# Shaping a Nanobody Against a Bacterial DUF6794 Protein

The surface this nanobody covers is a mostly helical patch on a bacterial DUF6794 domain-containing protein, where acidic side chains lie beside aromatic and small polar ones. None of the binders described here has been made or assayed, and both the structures and the outcomes are computed.

Target sequence: MTDMPAEPWPQTLEEAVESIMAELSQEDKITVRNTPREDLIRFHHGWGTGIRNSFGLWQGNQALLQACNSTFPDDASMVIIEAVWEQLQSS

Starting nanobody: QVQLQESGGGLVQPGGSLRLSCAASGLTFSSYDASWYRQAPGKERELVATTTSIGGRTQYADSVKGRFTISRDNAKNTVSLQMNSLKPEDTAVYYCNLANFRTVLEPDYWGQGTQVTVSS

Computed backbone of the complex, before any changes:
């Protein structure tokens, strides 16, 4: 059993997306929604760096890494970014 | 005009201590995760420590745990790194970084770096 810190981090992809969606402004959401899927890598720095740091991907949030089917924080943050993008397409 | 200015670097003997400070202006500092990175000659820049804006969490590279302590003072717009029990392998340029997962409209922000040299 992994001894994770008390739940300040999202531990599922759904929780991570909900946390991000609660924080993004309407201008942020429009920007992401209007970005072509193939261009999402542009967010790897800036927003992606913030996600990796704030969600404990470097500090052993193994549950979230596993939920993203990823072993590396860089890959997991891109999975999260794509999931946010997908949610914004259906609105 | 976002500006980050590191200070506190210098030459120190092994086993010594230094305290780095990073002063930020031109942004709402309390909204950002603040981090220290370092880069030694010939090596990739690496994350040393982070203090998050939400949750008050700190994170450290394994190589510095127990020796370094990151702290922030939102009233003074500063993040600091207390470095104890310094080793020659801690020699690097140390960079302050601010990042924010709550917006896609801003880049990371970086200071210009401060040199830390641990040598007899």

Residues are numbered sequentially along each chain, not by an antibody scheme. Of the nanobody's binding loops, CDR1 to CDR3, the third makes most of the starting contacts, reaching target residues between Glu23 and Phe55. Each trial edits the working design, the best so far, and is compared with it.

## 1. Position 35

Glycine goes in place of Ser35, a CDR1 residue that grazes target Asn53. The modelled interface deteriorates sharply, and serine stays. No reliable pose emerges, so the cause can only be inferred: glycine may loosen the strand that supports the loop.

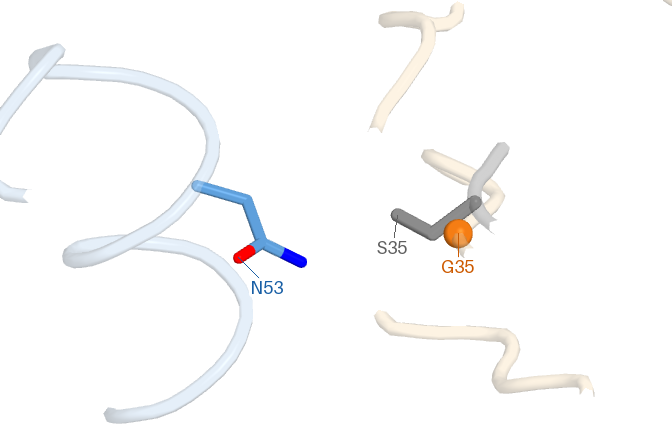
Glycine in place of Ser35 near target Asn53, with the old side chain gray, the new residue orange and the target blue. In every panel, a dashed line is a polar contact in that particular model; the description keeps to bonds found in a majority of the models.

## 2. Position 107

Arginine goes in place of Pro107, which lightly touches target Gly46 from CDR3. The predicted effect is negative, and the edit is dropped. The binding geometry becomes uncertain; a long, charged side chain may be hard to accommodate here.

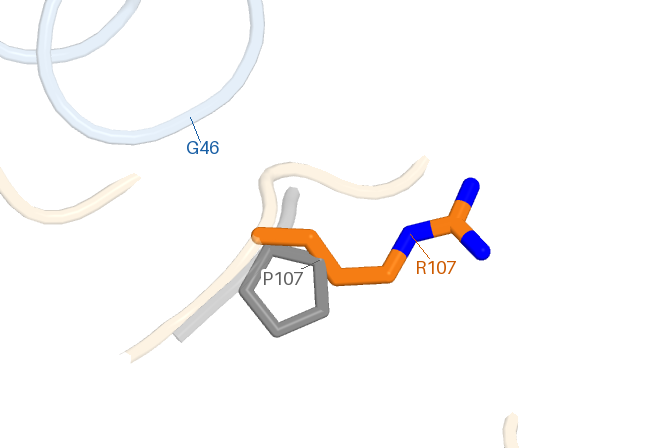
Arginine in place of Pro107, beside target Gly46.

## 3. Position 100

This trial puts phenylalanine in place of Asn100, a CDR3 residue that only brushes target Trp47 and Gly50. A large predicted loss rules it out. The model cannot place the variant confidently, perhaps because the ring disrupts the shape of the loop.

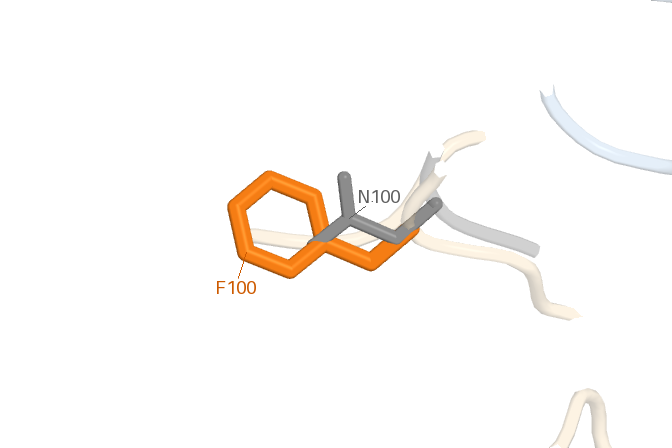
Phenylalanine in place of Asn100, with no target residue close enough to draw.

## 4. Position 100

Aspartate in place of Asn100 keeps the size of the residue beside target Trp47 and Gly50 but adds a charge. The variant underperforms in silico and is set aside. Its pose is unresolved, but the result suggests that the neutral amide matters as well as size.

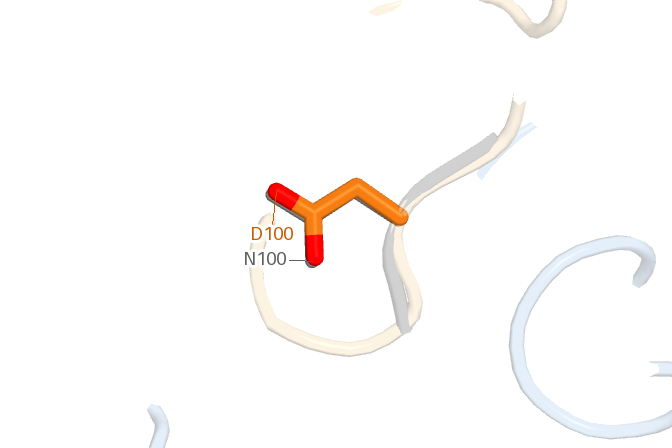
Aspartate in place of Asn100, with no target residue within drawing range.

## 5. Position 104

Phenylalanine goes in place of Val104 in CDR3. The valine nestles against target Asp28, Thr31, Val32, Phe43 and Trp47, and its backbone hydrogen-bonds to Asp28. The edit is predicted to destabilize the complex severely and is rejected. No dependable structure results, but this largely nonpolar pocket probably lacks room for a ring.

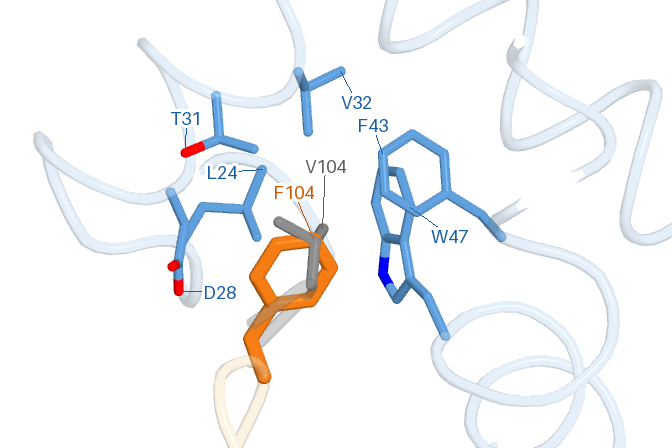
Phenylalanine in place of Val104, among target Asp28, Thr31, Val32, Phe43 and Trp47.

## 6. Positions 54, 101 and 108

Valine goes in place of both Ile54 and Phe101, and glutamate in place of Asp108. Ile54 in CDR2 has no lasting target contact. In CDR3, Phe101 rests against target Glu23, Gly50, Ile51, Ser54 and Phe55, with a backbone hydrogen bond to Trp47, while Asp108 touches and hydrogen-bonds to target Thr49 and the Gly46 backbone.

The predicted effect is strongly negative, and none of the edits is kept. The pose is uncertain. Losing the well-surrounded ring is a plausible cause, though this trial cannot isolate it.

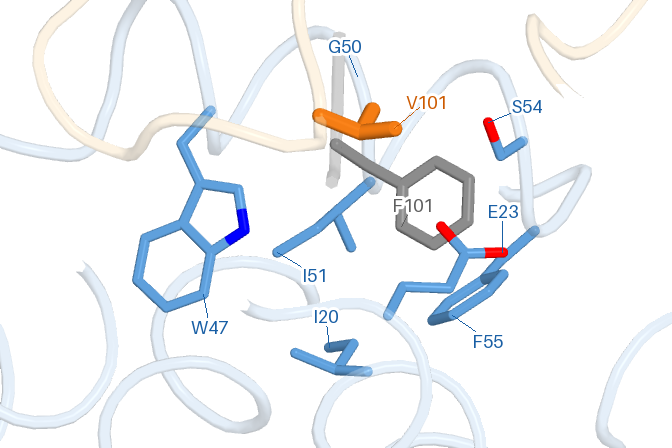
Valine in place of Phe101, among target Glu23, Trp47, Gly50, Ile51, Ser54 and Phe55.

## 7. Position 103

Asparagine goes in place of Thr103, which hydrogen-bonds from CDR3 to target Asp28. The result is a predicted loss, so threonine remains. New contacts cannot be assigned. Asparagine can also donate a hydrogen bond, but its longer reach may misalign the donor.

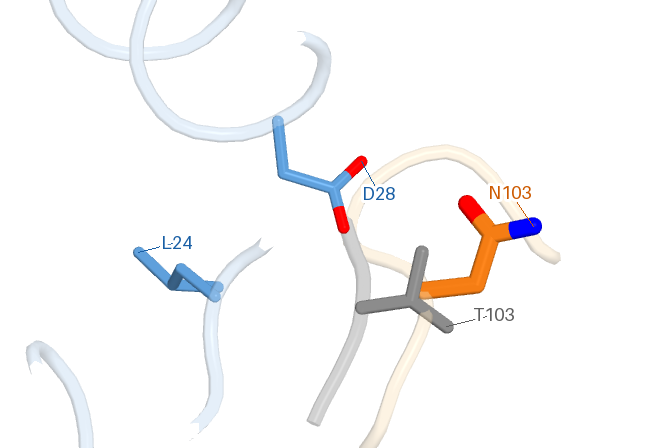
Asparagine in place of Thr103, near target Leu24 and Asp28.

## 8. Position 101

Isoleucine in place of Phe101 exchanges the ring lying against target Gly50, Ile51 and their neighbours for a branched chain. The modelled interface deteriorates, and the edit is discarded. No clear pose is found. Hydrophobicity alone seems insufficient, perhaps because a glycine leaves an open patch of helix that a flat ring covers better.

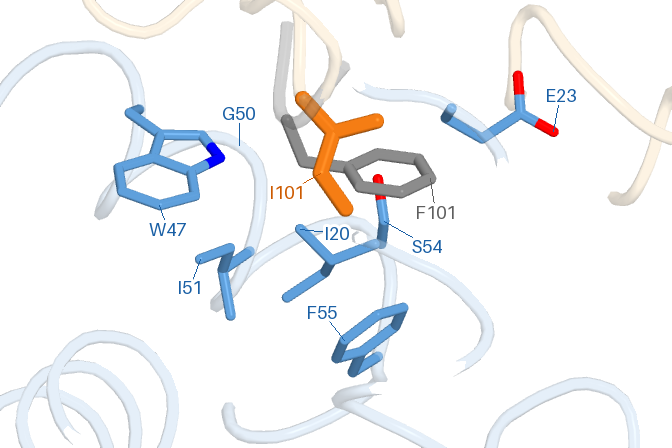
Isoleucine in place of Phe101, facing target Glu23, Trp47, Gly50, Ile51, Ser54 and Phe55.

## 9. Positions 59, 105 and 108

This trial puts alanine in place of Gln59, aspartate in place of Leu105 and serine in place of Asp108. The binder's Gln59, in CDR2, touches the target's own Gln59. Leu105 leans on target Glu27, Asp28 and Thr31, and Asp108 bonds to target Gly46 and Thr49.

The combination underperforms in silico and is dropped. It has no trustworthy pose. Aspartate beside acidic target residues could be repelled, but the other edits may also cost contacts.

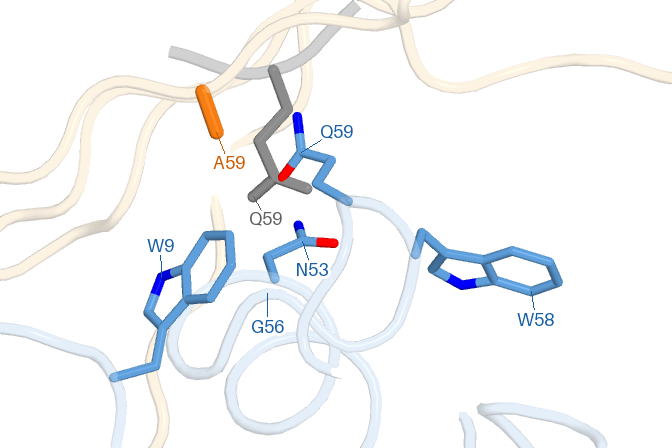
Alanine in place of binder Gln59, near target Trp9, Asn53, Gly56, Trp58 and Gln59.

## 10. Positions 104, 105 and 108

Isoleucine goes in place of Val104, valine in place of Leu105 and tyrosine in place of Asp108. The first two positions sit against target Asp28 and Thr31, and the third against target Gly46 and Thr49. The predicted loss is large, leaving the working design unchanged. With the placement in doubt, either altered packing or loss of the carboxylate could be responsible.

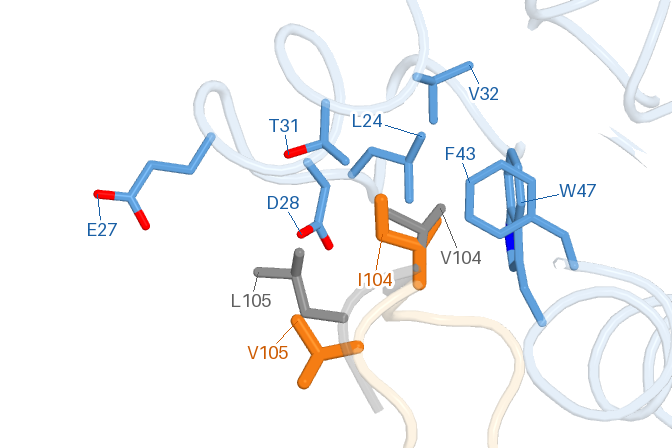
Isoleucine in place of Val104 and valine in place of Leu105, near target Glu27, Asp28, Thr31, Phe43 and Trp47.

## 11. Positions 101, 106 and 108

CDR3 receives tyrosine in place of Phe101, leucine in place of Glu106 and glutamate in place of Asp108. Phe101 covers the patch around target Gly50, Glu106 skims target Gly46 and Trp47, and Asp108 bonds to target Gly46 and Thr49. The modelled interface improves greatly, and this becomes the working design.

Tyr101 keeps the contacts of phenylalanine, and Leu106 just grazes target Gly46. Glu108 retains its partners and also touches and hydrogen-bonds to target His45, plausibly through its extra methylene. Elsewhere, framework Tyr37 meets target Asn53, while the contact between binder Gln59 and target Gln59 is lost. No single edit can take the credit, and Glu108 also appears in the losing combination of trial 6.

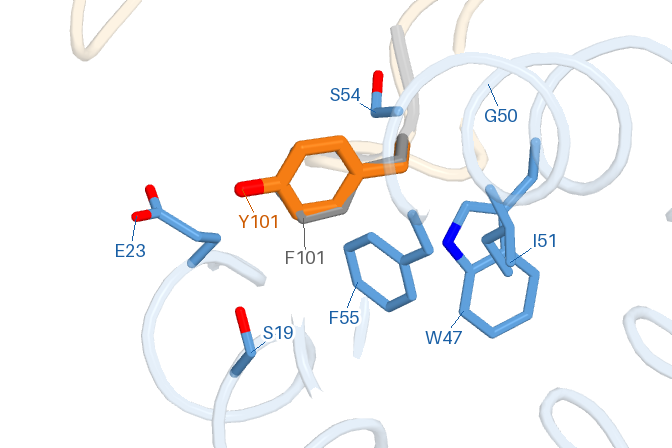
Tyrosine in place of Phe101, among target Ser19, Glu23, Trp47, Gly50, Ile51, Ser54 and Phe55.

## 12. Position 106

Valine goes in place of the new Leu106, which has only marginal contact with target Gly46. The predicted effect is negative, so leucine is retained. Valine makes no persistent target contact, a difference too small to explain the result by itself. Its branching near the backbone may constrain the loop.

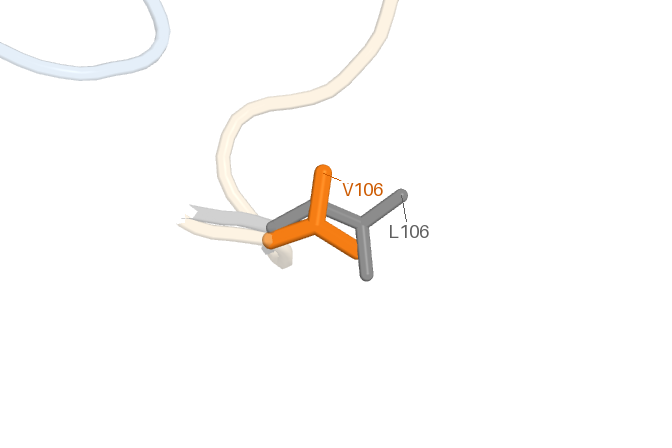
Valine in place of Leu106, with no target residue near enough to show.

## 13. Position 101

Leucine goes in place of Tyr101, which lies against target Glu23, Gly50, Ile51, Ser54 and Phe55. This is predicted to destabilize the complex greatly, and tyrosine stays. The variant finds no convincing pose. Together with the isoleucine result, this points to a need for an aromatic ring.

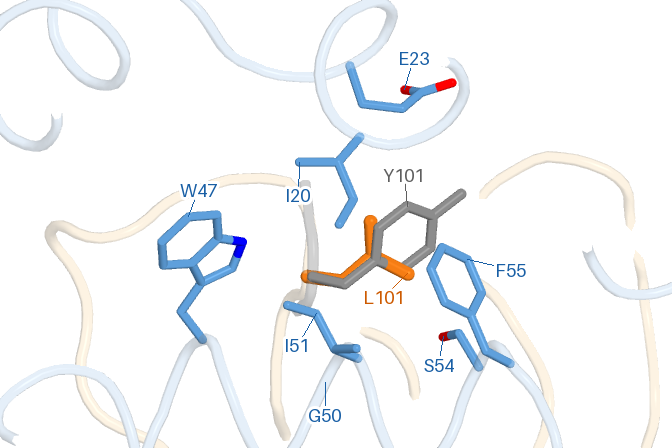
Leucine in place of Tyr101, beside target Glu23, Trp47, Gly50, Ile51, Ser54 and Phe55.

## 14. Positions 99, 100 and 105

The CDR3 edits are glutamine in place of Ala99, threonine in place of Asn100 and asparagine in place of Leu105. Ala99 abuts target Thr49, Asn100 brushes target Trp47 and Gly50, and Leu105 covers target Glu27, Asp28 and Thr31. The variant underperforms badly in silico and is discarded. Its contacts are undetermined; crowding at 99, a reshaped loop and lost nonpolar packing at 105 are all possible.

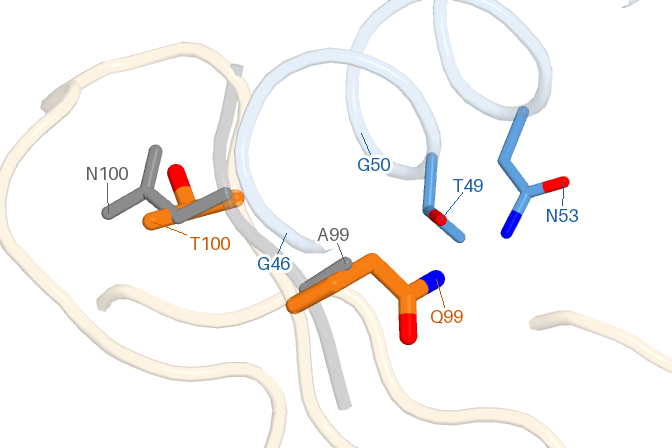
Glutamine in place of Ala99 and threonine in place of Asn100, near target Gly46, Thr49, Gly50 and Asn53.

## 15. Positions 35, 100 and 102

Threonine goes in place of Ser35, aspartate in place of Asn100 and glycine in place of Arg102. Ser35 now hydrogen-bonds to target Asn53, Asn100 still skims target Trp47 and Gly50, and Arg102 in CDR3 lies against target Glu23.

The modelled interface deteriorates steeply, and the edits are dropped. No pose is well supported. Asp100 is already unfavorable alone in trial 4, and removing arginine may also sacrifice attraction to the target's glutamate.

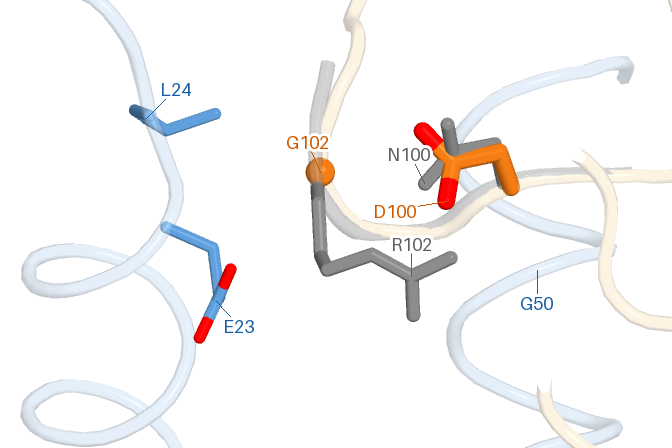
Glycine in place of Arg102 and aspartate in place of Asn100, near target Glu23, Leu24 and Gly50.

## 16. Position 107

Glycine goes in place of Pro107, still in light contact with target Gly46. The result is a predicted gain, and the edit joins the working design. Glycine touches Gly46 just as lightly, and binder Arg57 loses its contact with target Pro8, so the contacts do not explain the gain. Since arginine is unfavorable here in trial 2, the benefit may come from backbone angles that glycine adopts more easily.

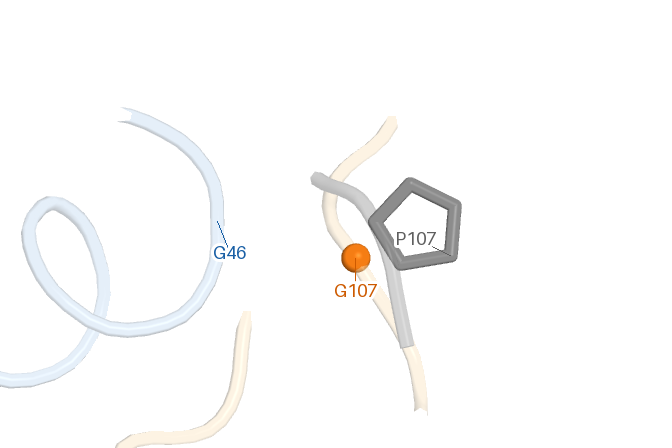
Glycine in place of Pro107, beside target Gly46.

## 17. Position 50

Tyrosine goes in place of Thr50, a CDR2 residue that scarcely reaches target Asn53. The variant outperforms the working design in silico and replaces it.

Tyr50 lies against target Asn53 and Ser54 and hydrogen-bonds to Ser54. Binder Arg57 regains target Pro8 and also bonds to Ser54, while binder Asp33 loses its bond to that serine. Binder Gln59 gains a hydrogen bond to the target Asn53 backbone. The ring probably fills space that threonine leaves open, reorganizing the polar contacts around it.

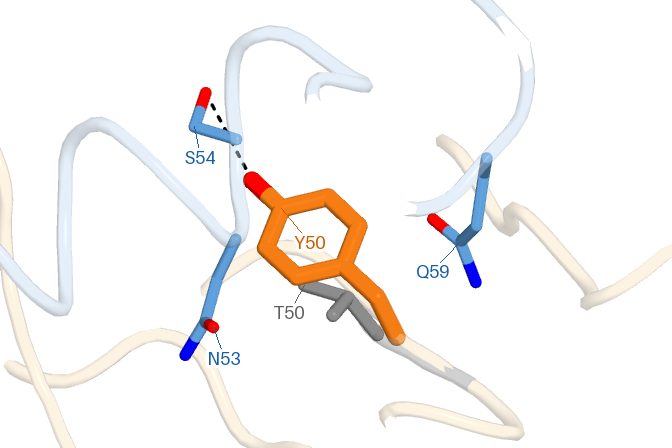
Tyrosine in place of Thr50, near target Asn53, Ser54 and Gln59.

## The resulting design

The best design carries Tyr101, Leu106 and Glu108 from trial 11, Gly107 from trial 16 and Tyr50 from trial 17. It far outperforms the starting nanobody in silico, and its interface is predicted with confidence.

Final sequence: QVQLQESGGGLVQPGGSLRLSCAASGLTFSSYDASWYRQAPGKERELVAYTTSIGGRTQYADSVKGRFTISRDNAKNTVSLQMNSLKPEDTAVYYCNLANYRTVLLGEYWGQGTQVTVSS

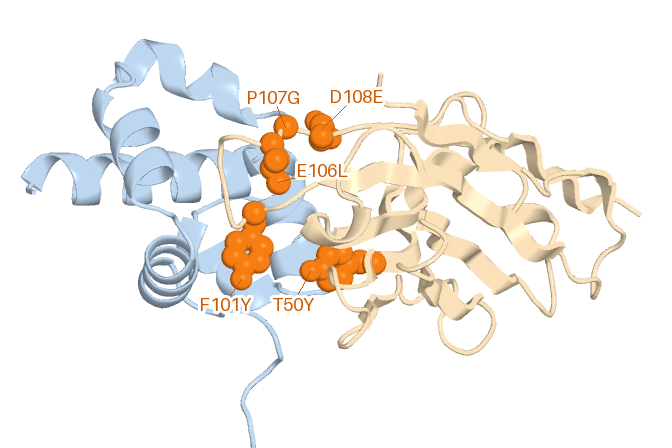
The final complex, with the target pale blue, the binder pale orange and side chains that differ from the start as orange spheres.

## What this target wants from a binder

The predictions favor an interface carried by CDR3, with an aromatic ring at binder position 101 over target Gly50 and Ile51, and a compact valine at 104 beside target Phe43 and Trp47. Along the target's acidic stretch, they favor keeping Arg102, the hydrogen-bonding Thr103 and the nonpolar Leu105. Glutamate at 108 reaches target His45, Gly46 and Thr49, although its separate contribution is unknown.

Outside CDR3, the models favor tyrosine at binder position 50, against target Asn53 and Ser54. Binder Ser35, Tyr37 and Asn97 complete this polar region by hydrogen-bonding to target Asn53.

Positions with little direct contact also matter: the predictions prefer asparagine at 100, leucine over valine at 106 and glycine at 107. They argue against aliphatic residues at 101, phenylalanine at 100 or 104, aspartate at 100, asparagine at 103, arginine at 107 and glycine at 35.